Engineer: The target is Gp34: MAHDLQKMMDGELVRLQLEIKKEQERRLAEKMIPVFGVWQSPINQYEFADPEQAISCAAGLLDKVLREVKDDLSKEGGLQGWNGNLLRIYVQHVNESDFAVLQPYLKDK
The starting nanobody, numbered sequentially along its chain, is: EVQLVESGGGVVQPGGSLRLSCVASRILSFPRINAWYRQTPGNQRDWLATINFFGETSYADSVKGRFTVSRDNAKNTVYLQMNSLRPEDTALYYCRDNLLDYWGQGTLVTVSS

Structure prediction before any mutation:
Amino acid sequence: MAHDLQKMMDGELVRLQLEIKKEQERRLAEKMIPVFGVWQSPINQYEFADPEQAISCAAGLLDKVLREVKDDLSKEGGLQGWNGNLLRIYVQHVNESDFAVLQPYLKDK
Amino acid sequence: EVQLVESGGGVVQPGGSLRLSCVASRILSFPRINAWYRQTPGNQRDWLATINFFGETSYADSVKGRFTVSRDNAKNTVYLQMNSLRPEDTALYYCRDNLLDYWGQGTLVTVSS
Repeated sequence: MAHDLQKMMDGELVRLQLEIKKEQERRLAEKMIPVFGVWQSPINQYEFADPEQAISCAAGLLDKVLREVKDDLSKEGGLQGWNGNLLRIYVQHVNESDFAVLQPYLKDK
Repeated sequence: EVQLVESGGGVVQPGGSLRLSCVASRILSFPRINAWYRQTPGNQRDWLATINFFGETSYADSVKGRFTVSRDNAKNTVYLQMNSLRPEDTALYYCRDNLLDYWGQGTLVTVSS
């Protein structure tokens, strides 16, 4: 009884160790794909596979903000009223299966 | 496919509190940008709150100070804590991943005496 339980536990331990090693090897070999994003507070989010497109998007959004500020130059002493969290550019690294979920929603311009 | 499912709605008296939950059908390996919206019949969905990729939160003026959005990435769950509820908060509430174009059925909140 105790000897047979020990053999079962040792076998399960070996099986678990093999599964852990297999997962560690999968993670090391896993291709991580960069996704480039532009966040404009409070709700606008645009994500791209190509960083040049993310830069172009951010530049266009910034240009629009600057034109709006120019139109409002008589208010609040100019840019001091502008929220510094208006635009963010970020990168996130995702695995291949998560990239496939994102890919239909990524912008290509 | 990723779906977001809202829960926690119900009937509550004015001044009461509710906590809504939003659970993703799939655990993603990276943080998302999530938002809460609400809708009354005949109207467009109104934005309420956002929690962004960096964990920063933003709120519409109508709910600022009463509602709090939070996220538990380990549980792949987004919460909306609603305090000091008013009759005008009665609506169908939705959560959304700001990139993925999904709208669920929502969870109904009714605030009445």

Analyst: All structures and binding changes here are computed predictions, unconfirmed by measurement.

Engineer: With the starting binder as the reference, what about isoleucine in place of Leu28 (CDR1), histidine in place of Thr50 (CDR2) and phenylalanine in place of Leu99 (CDR3)? On the target, Leu28 touches Asp98, Thr50 meets Trp39 and hydrogen-bonds to Pro42's backbone, and Leu99 touches Glu47 and Tyr105.

Analyst: The predicted effect is negative. No reliable pose emerges, so the cause is unclear.

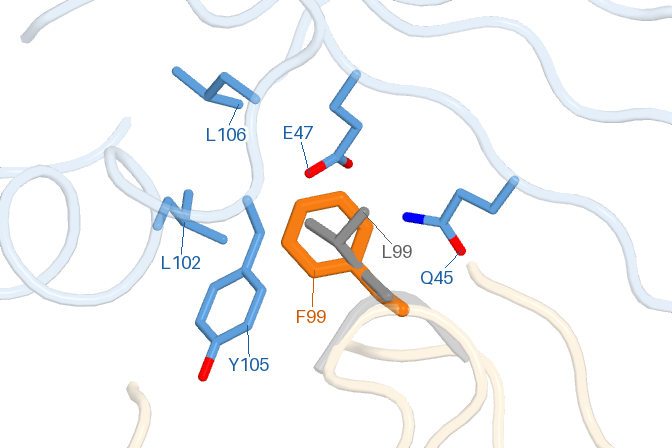
Phenylalanine in place of Leu99 near target Glu47 and Tyr105, with old side chains gray, new ones orange and target residues blue. The close-ups each come from a single predicted structure, whose polar contacts are dashed; only those that persist from model to model count as bonds in the text.

Engineer: Next come histidine in place of Phe30, aspartate in place of Glu56 and arginine in place of Asn98. Phe30 contacts target Gln92, Val94, Asp98 and Leu102, Glu56 pairs with target Arg88, and Asn98 meets target Ile43 and Gln45.

Analyst: This mutant is a poorer predicted binder, with no dependable placement to interpret.

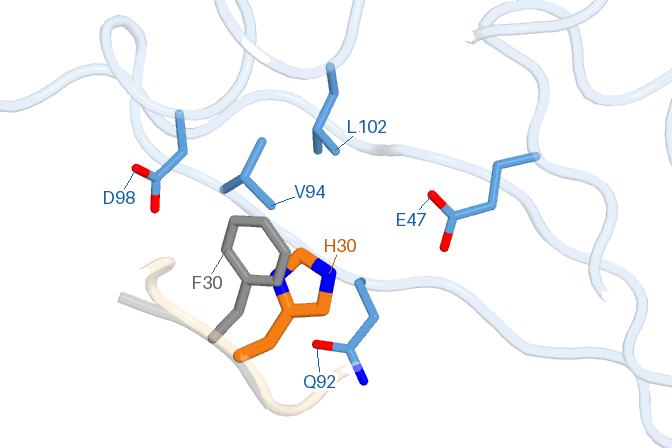
Histidine in place of Phe30, near target Val94 and Leu102.

Engineer: And leucine in place of Phe54, phenylalanine in place of Leu99 and alanine in place of Asp101? Phe54 rests on target Arg88 and Tyr90, while Asp101 grazes target Tyr105.

Analyst: Predicted binding is essentially unchanged. Leu54 loses target Tyr90, and Phe99 trades target Glu47 for Leu102.

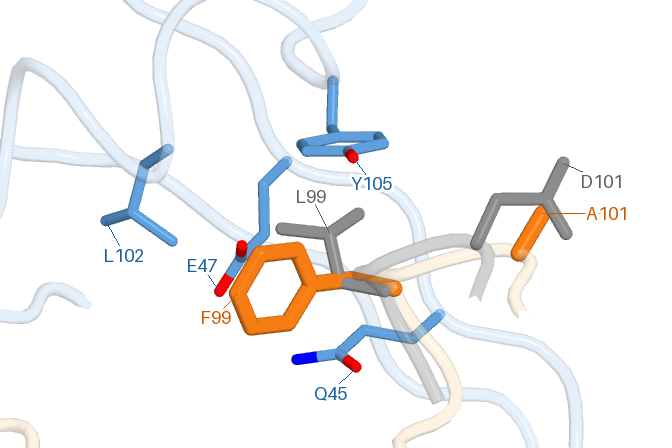
Phenylalanine in place of Leu99 and alanine in place of Asp101, near target Tyr105.

Engineer: Within CDR3, consider alanine in place of Asn98, isoleucine in place of Leu99 and phenylalanine in place of Leu100, which touches target Tyr105.

Analyst: The predicted effect is neutral. Ala98 loses the hydrogen bond to target Ile43's backbone, while Phe100 adds target Val101 and Leu102, perhaps compensating.

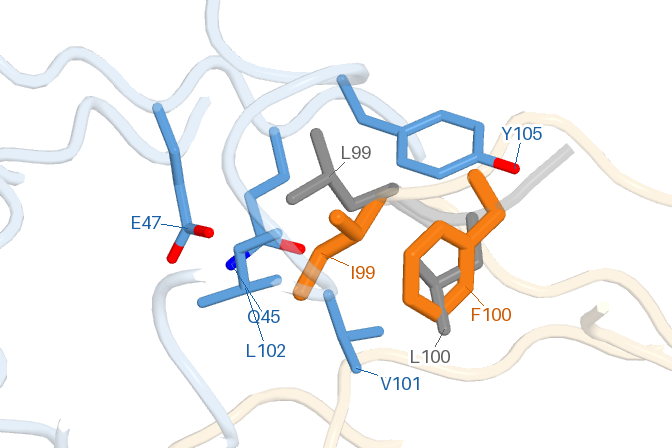
Isoleucine in place of Leu99 and phenylalanine in place of Leu100, near target Leu102 and Tyr105.

Engineer: What about leucine in place of Phe30, serine in place of Phe54 and serine in place of Leu99, all hydrophobic contact positions?

Analyst: It is about as likely to bind, by the model. Leu30 keeps only target Val94 and Ser54 makes little contact, but Ser99's backbone hydrogen-bonds to target Gln45, possibly offsetting the lost packing.

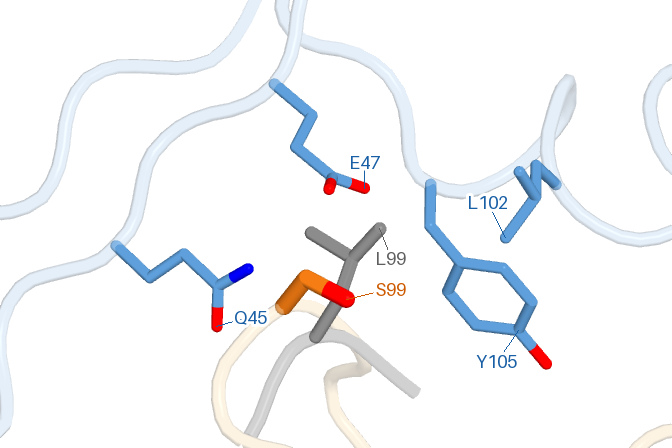
Serine in place of Leu99, near target Gln45 and Glu47.

Engineer: Take threonine in place of Phe54, tyrosine in place of Glu56 and isoleucine in place of Tyr102. The first two contact target Arg88, and Tyr102 brushes target Tyr105.

Analyst: These are predicted to weaken binding. The pose is unresolved, though losing the salt bridge to target Arg88 may contribute.

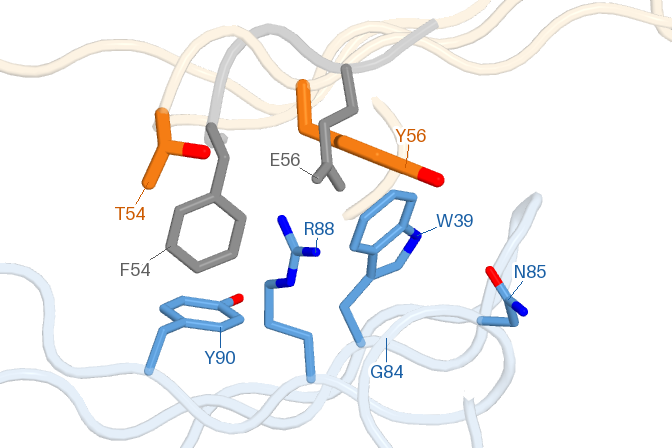
Tyrosine in place of Glu56 and threonine in place of Phe54, near target Trp39 and Arg88.

Engineer: How about leucine in place of Phe30, proline in place of Ser58 and isoleucine in place of Leu100? Ser58 only skims target Ser41 and Pro42.

Analyst: The predicted effect is strongly positive, and this becomes the reference. Leu30 touches target Gln92, Val94 and Asp98, Ile100 keeps target Tyr105, and Pro58 settles against target Pro42. Proline's rigid, nonpolar ring may suit that loop, though no replacement is isolated.

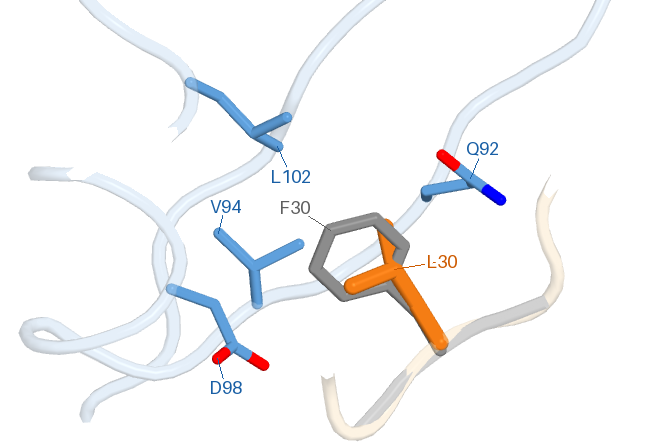
Leucine in place of Phe30, near target Gln92, Val94 and Asp98.

Engineer: Now consider proline in place of Ser29, valine in place of Leu30 and phenylalanine in place of Leu99. Ser29 hydrogen-bonds to target Asp98 through both backbone and side chain.

Analyst: Binding is less likely, by the model, although Phe99 packs more widely. Val30 shifts to target Leu102, and Pro29, lacking an amide hydrogen and a hydroxyl, loses both bonds, a plausible cost.

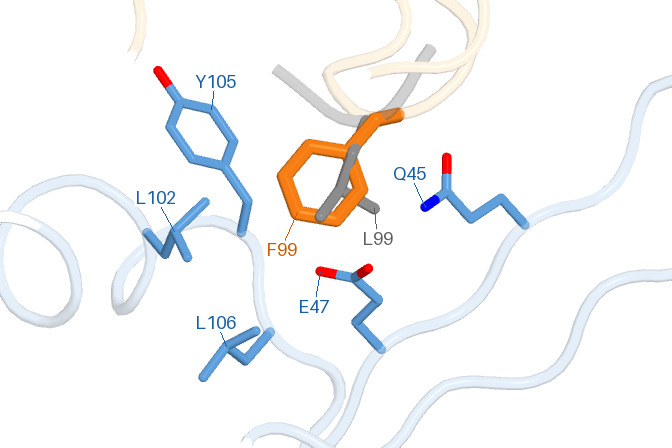
Phenylalanine in place of Leu99, near target Gln45, Glu47, Leu102 and Tyr105.

Engineer: And lysine in place of Arg26, aspartate in place of Asn98 and tyrosine in place of Leu99? Arg26 hydrogen-bonds to target Ser97, and Asn98 to target Ile43 and Gln45.

Analyst: That is a much poorer predicted binder, without a trustworthy pose. Both mutants with a charge at binder position 98 fare badly, hinting that it is unwelcome.

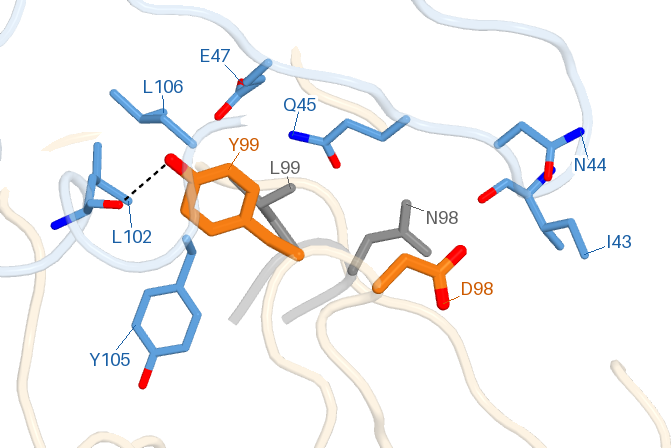
Tyrosine in place of Leu99 and aspartate in place of Asn98, near target Ile43, Gln45 and Glu47.

Engineer: What of alanine in place of Ser29, alanine in place of Thr50 and methionine in place of Phe54? Thr50 and Phe54 both now touch target Trp39.

Analyst: They are predicted to weaken binding greatly. No clear pose forms, but reduced packing around that tryptophan could be responsible.

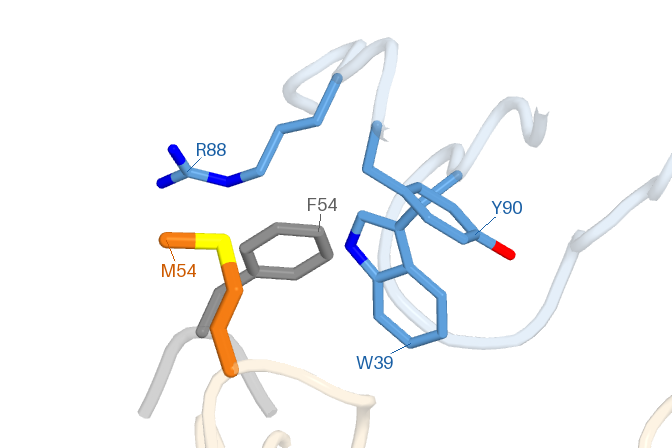
Methionine in place of Phe54, near target Trp39, Arg88 and Tyr90.

Engineer: Next are asparagine in place of Arg26, valine in place of Phe53 and phenylalanine in place of Ile100. Phe53 lies against target Tyr90 and Gln92.

Analyst: The predicted effect is negative. Asn26 holds no lasting contact and Val53 loses target Gln92. The shorter side chains may cost more than Phe100 gains on target Val101 and Leu102.

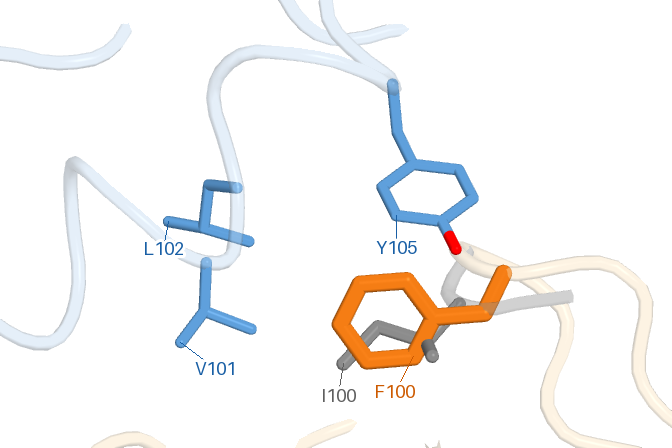
Phenylalanine in place of Ile100, near target Val101, Leu102 and Tyr105.

Engineer: What about aspartate in place of Glu56 and valine in place of Asn98? Glu56 bonds to target Trp39 and Arg88, and Asn98 to target Ile43 and Gln45.

Analyst: This is a better predicted binder and the new reference. Asp56 keeps the salt bridge and touches target Leu86. Val98 makes little contact, but neighbouring Leu99 gains a backbone hydrogen bond to target Gln45, so CDR3 may sit more favorably.

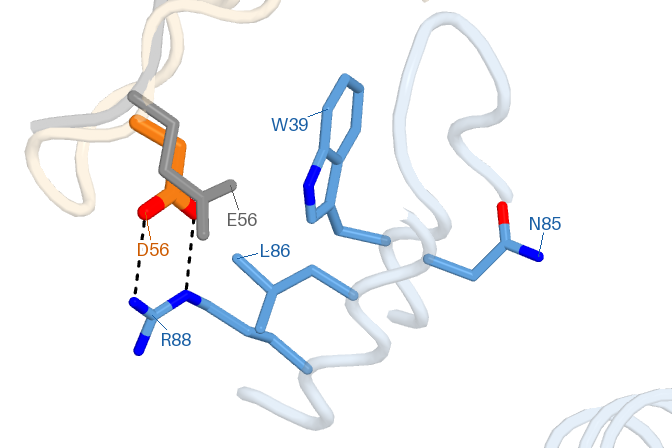
Aspartate in place of Glu56, near target Trp39, Leu86 and Arg88.

Engineer: Consider aspartate in place of Asn52, glutamate in place of Pro58 and arginine in place of Tyr102. These touch target Trp39, Pro42 and, faintly, Tyr105, respectively.

Analyst: It is far less likely to bind, by the model. Yet Asp52 gains a salt bridge to target Arg88 and Glu58 a hydrogen bond to target Ser41. The contacts don't explain the drop, though partly burying charges can be costly.

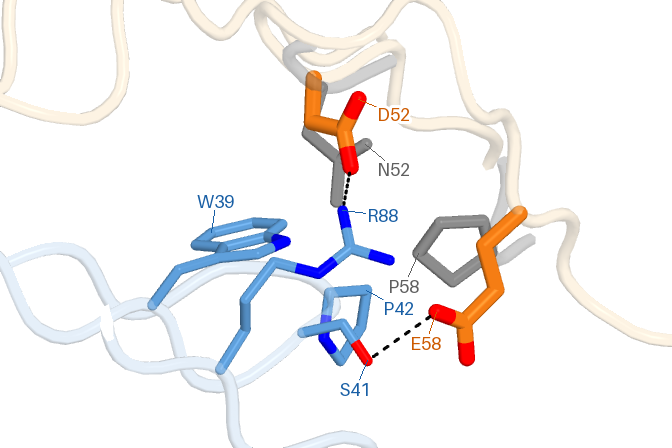
Glutamate in place of Pro58 and aspartate in place of Asn52, near target Ser41, Pro42 and Arg88.

Engineer: And threonine in place of Ser29 with tyrosine in place of Thr50? The old residues hydrogen-bond to target Asp98 and Pro42, respectively.

Analyst: The predicted effect is strongly negative, with no credible pose. Tyrosine may fit poorly where threonine's small hydroxyl-bearing side chain reaches the target backbone.

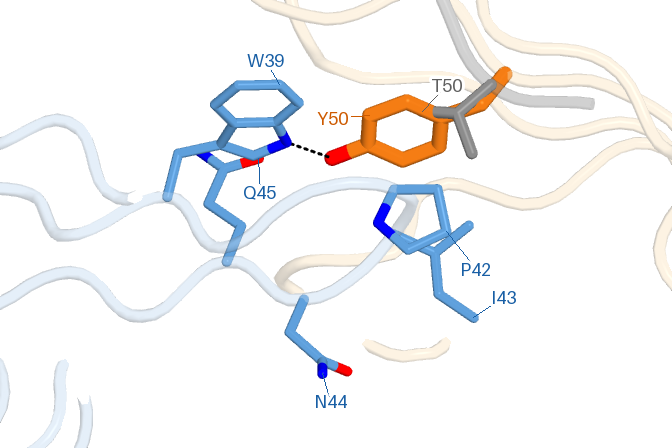
Tyrosine in place of Thr50, near target Trp39 and Pro42.

Engineer: Take valine in place of Leu28, tyrosine in place of Asn52 and valine in place of Leu99. On the target, Leu28 now touches Asp98, Val101 and Leu102, Asn52 touches Trp39, and Leu99 meets Gln45 and Glu47.

Analyst: Predicted binding weakens sharply. Without a settled pose, blame cannot be assigned.

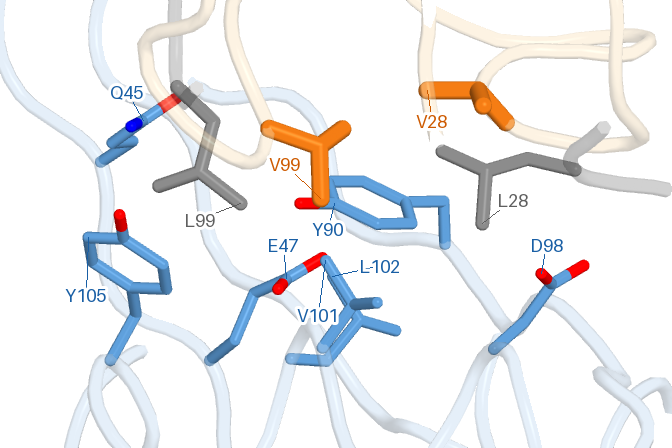
Valine in place of Leu99 and of Leu28, near target Gln45, Glu47, Val101 and Leu102.

Engineer: How about tryptophan in place of Leu28, alanine in place of Ser29 and tryptophan in place of Phe54? The first two meet the target helix around Asp98, and Phe54 meets target Trp39, Arg88 and Tyr90.

Analyst: These are predicted to strengthen binding, and the mutant becomes the reference. Both tryptophans keep their predecessors' partners, perhaps covering them more fully. Ala29 retains the backbone bond, and binder Arg26 regains its bonds to target Ser97 and Asp98.

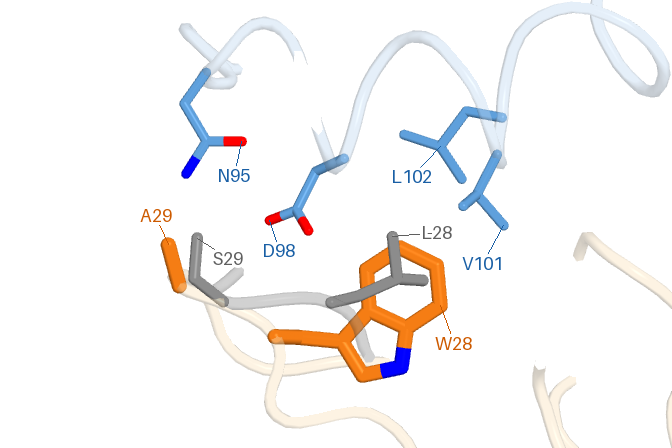
Tryptophan in place of Leu28 and alanine in place of Ser29, near target Asp98, Val101 and Leu102.

Engineer: And valine in place of Trp28 with leucine in place of Thr50? They sit on the target's helix and its Trp39 and Pro42, respectively.

Analyst: The result is a far poorer predicted binder with no reliable pose. Valine may be too short to cover the helix, and leucine lacks threonine's hydroxyl.

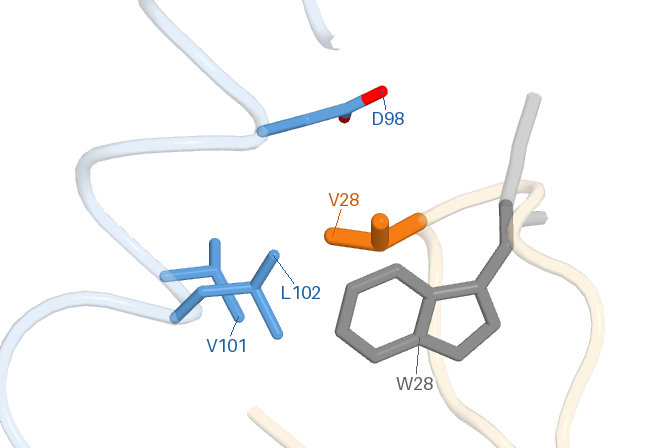
Valine in place of Trp28, near target Asp98, Val101 and Leu102.

Engineer: Which design is best overall?

Analyst: The one carrying Trp28, Ala29, Leu30, Trp54, Asp56, Pro58, Val98 and Ile100. It is a far better predicted binder than the start, with a moderately confident interface: EVQLVESGGGVVQPGGSLRLSCVASRIWALPRINAWYRQTPGNQRDWLATINFWGDTPYADSVKGRFTVSRDNAKNTVYLQMNSLRPEDTALYYCRDVLIDYWGQGTLVTVSS

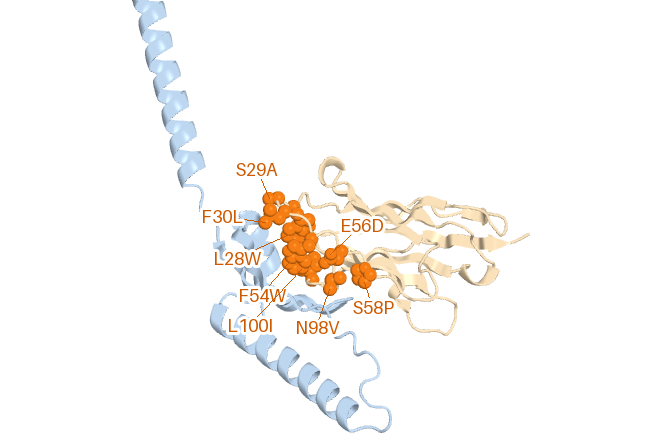
The final complex, with the target pale blue, the binder pale orange and the changed side chains as orange spheres.

Engineer: What does this target want from a binder?

Analyst: Against the target helix, the predictions favor Arg26 bonding to Ser97 and Asp98, a large hydrophobic residue at binder position 28 covering Val101 and Leu102, and a free backbone amide at position 29.

Around target Trp39, Arg88 and Tyr90, they favor aromatics at binder positions 53 and 54 and an acid at 56. The target's Pro42 loop suits binder Thr50 and Pro58. In CDR3, they favor a small uncharged residue at 98, Leu99 with its backbone bonded to target Gln45, and a hydrophobic residue at 100 against target Tyr105.

They disfavor replacing binder Thr50, putting valine or isoleucine at 28, and adding charge at 52, 58 or 98. These are inferences, since every replacement comes with others.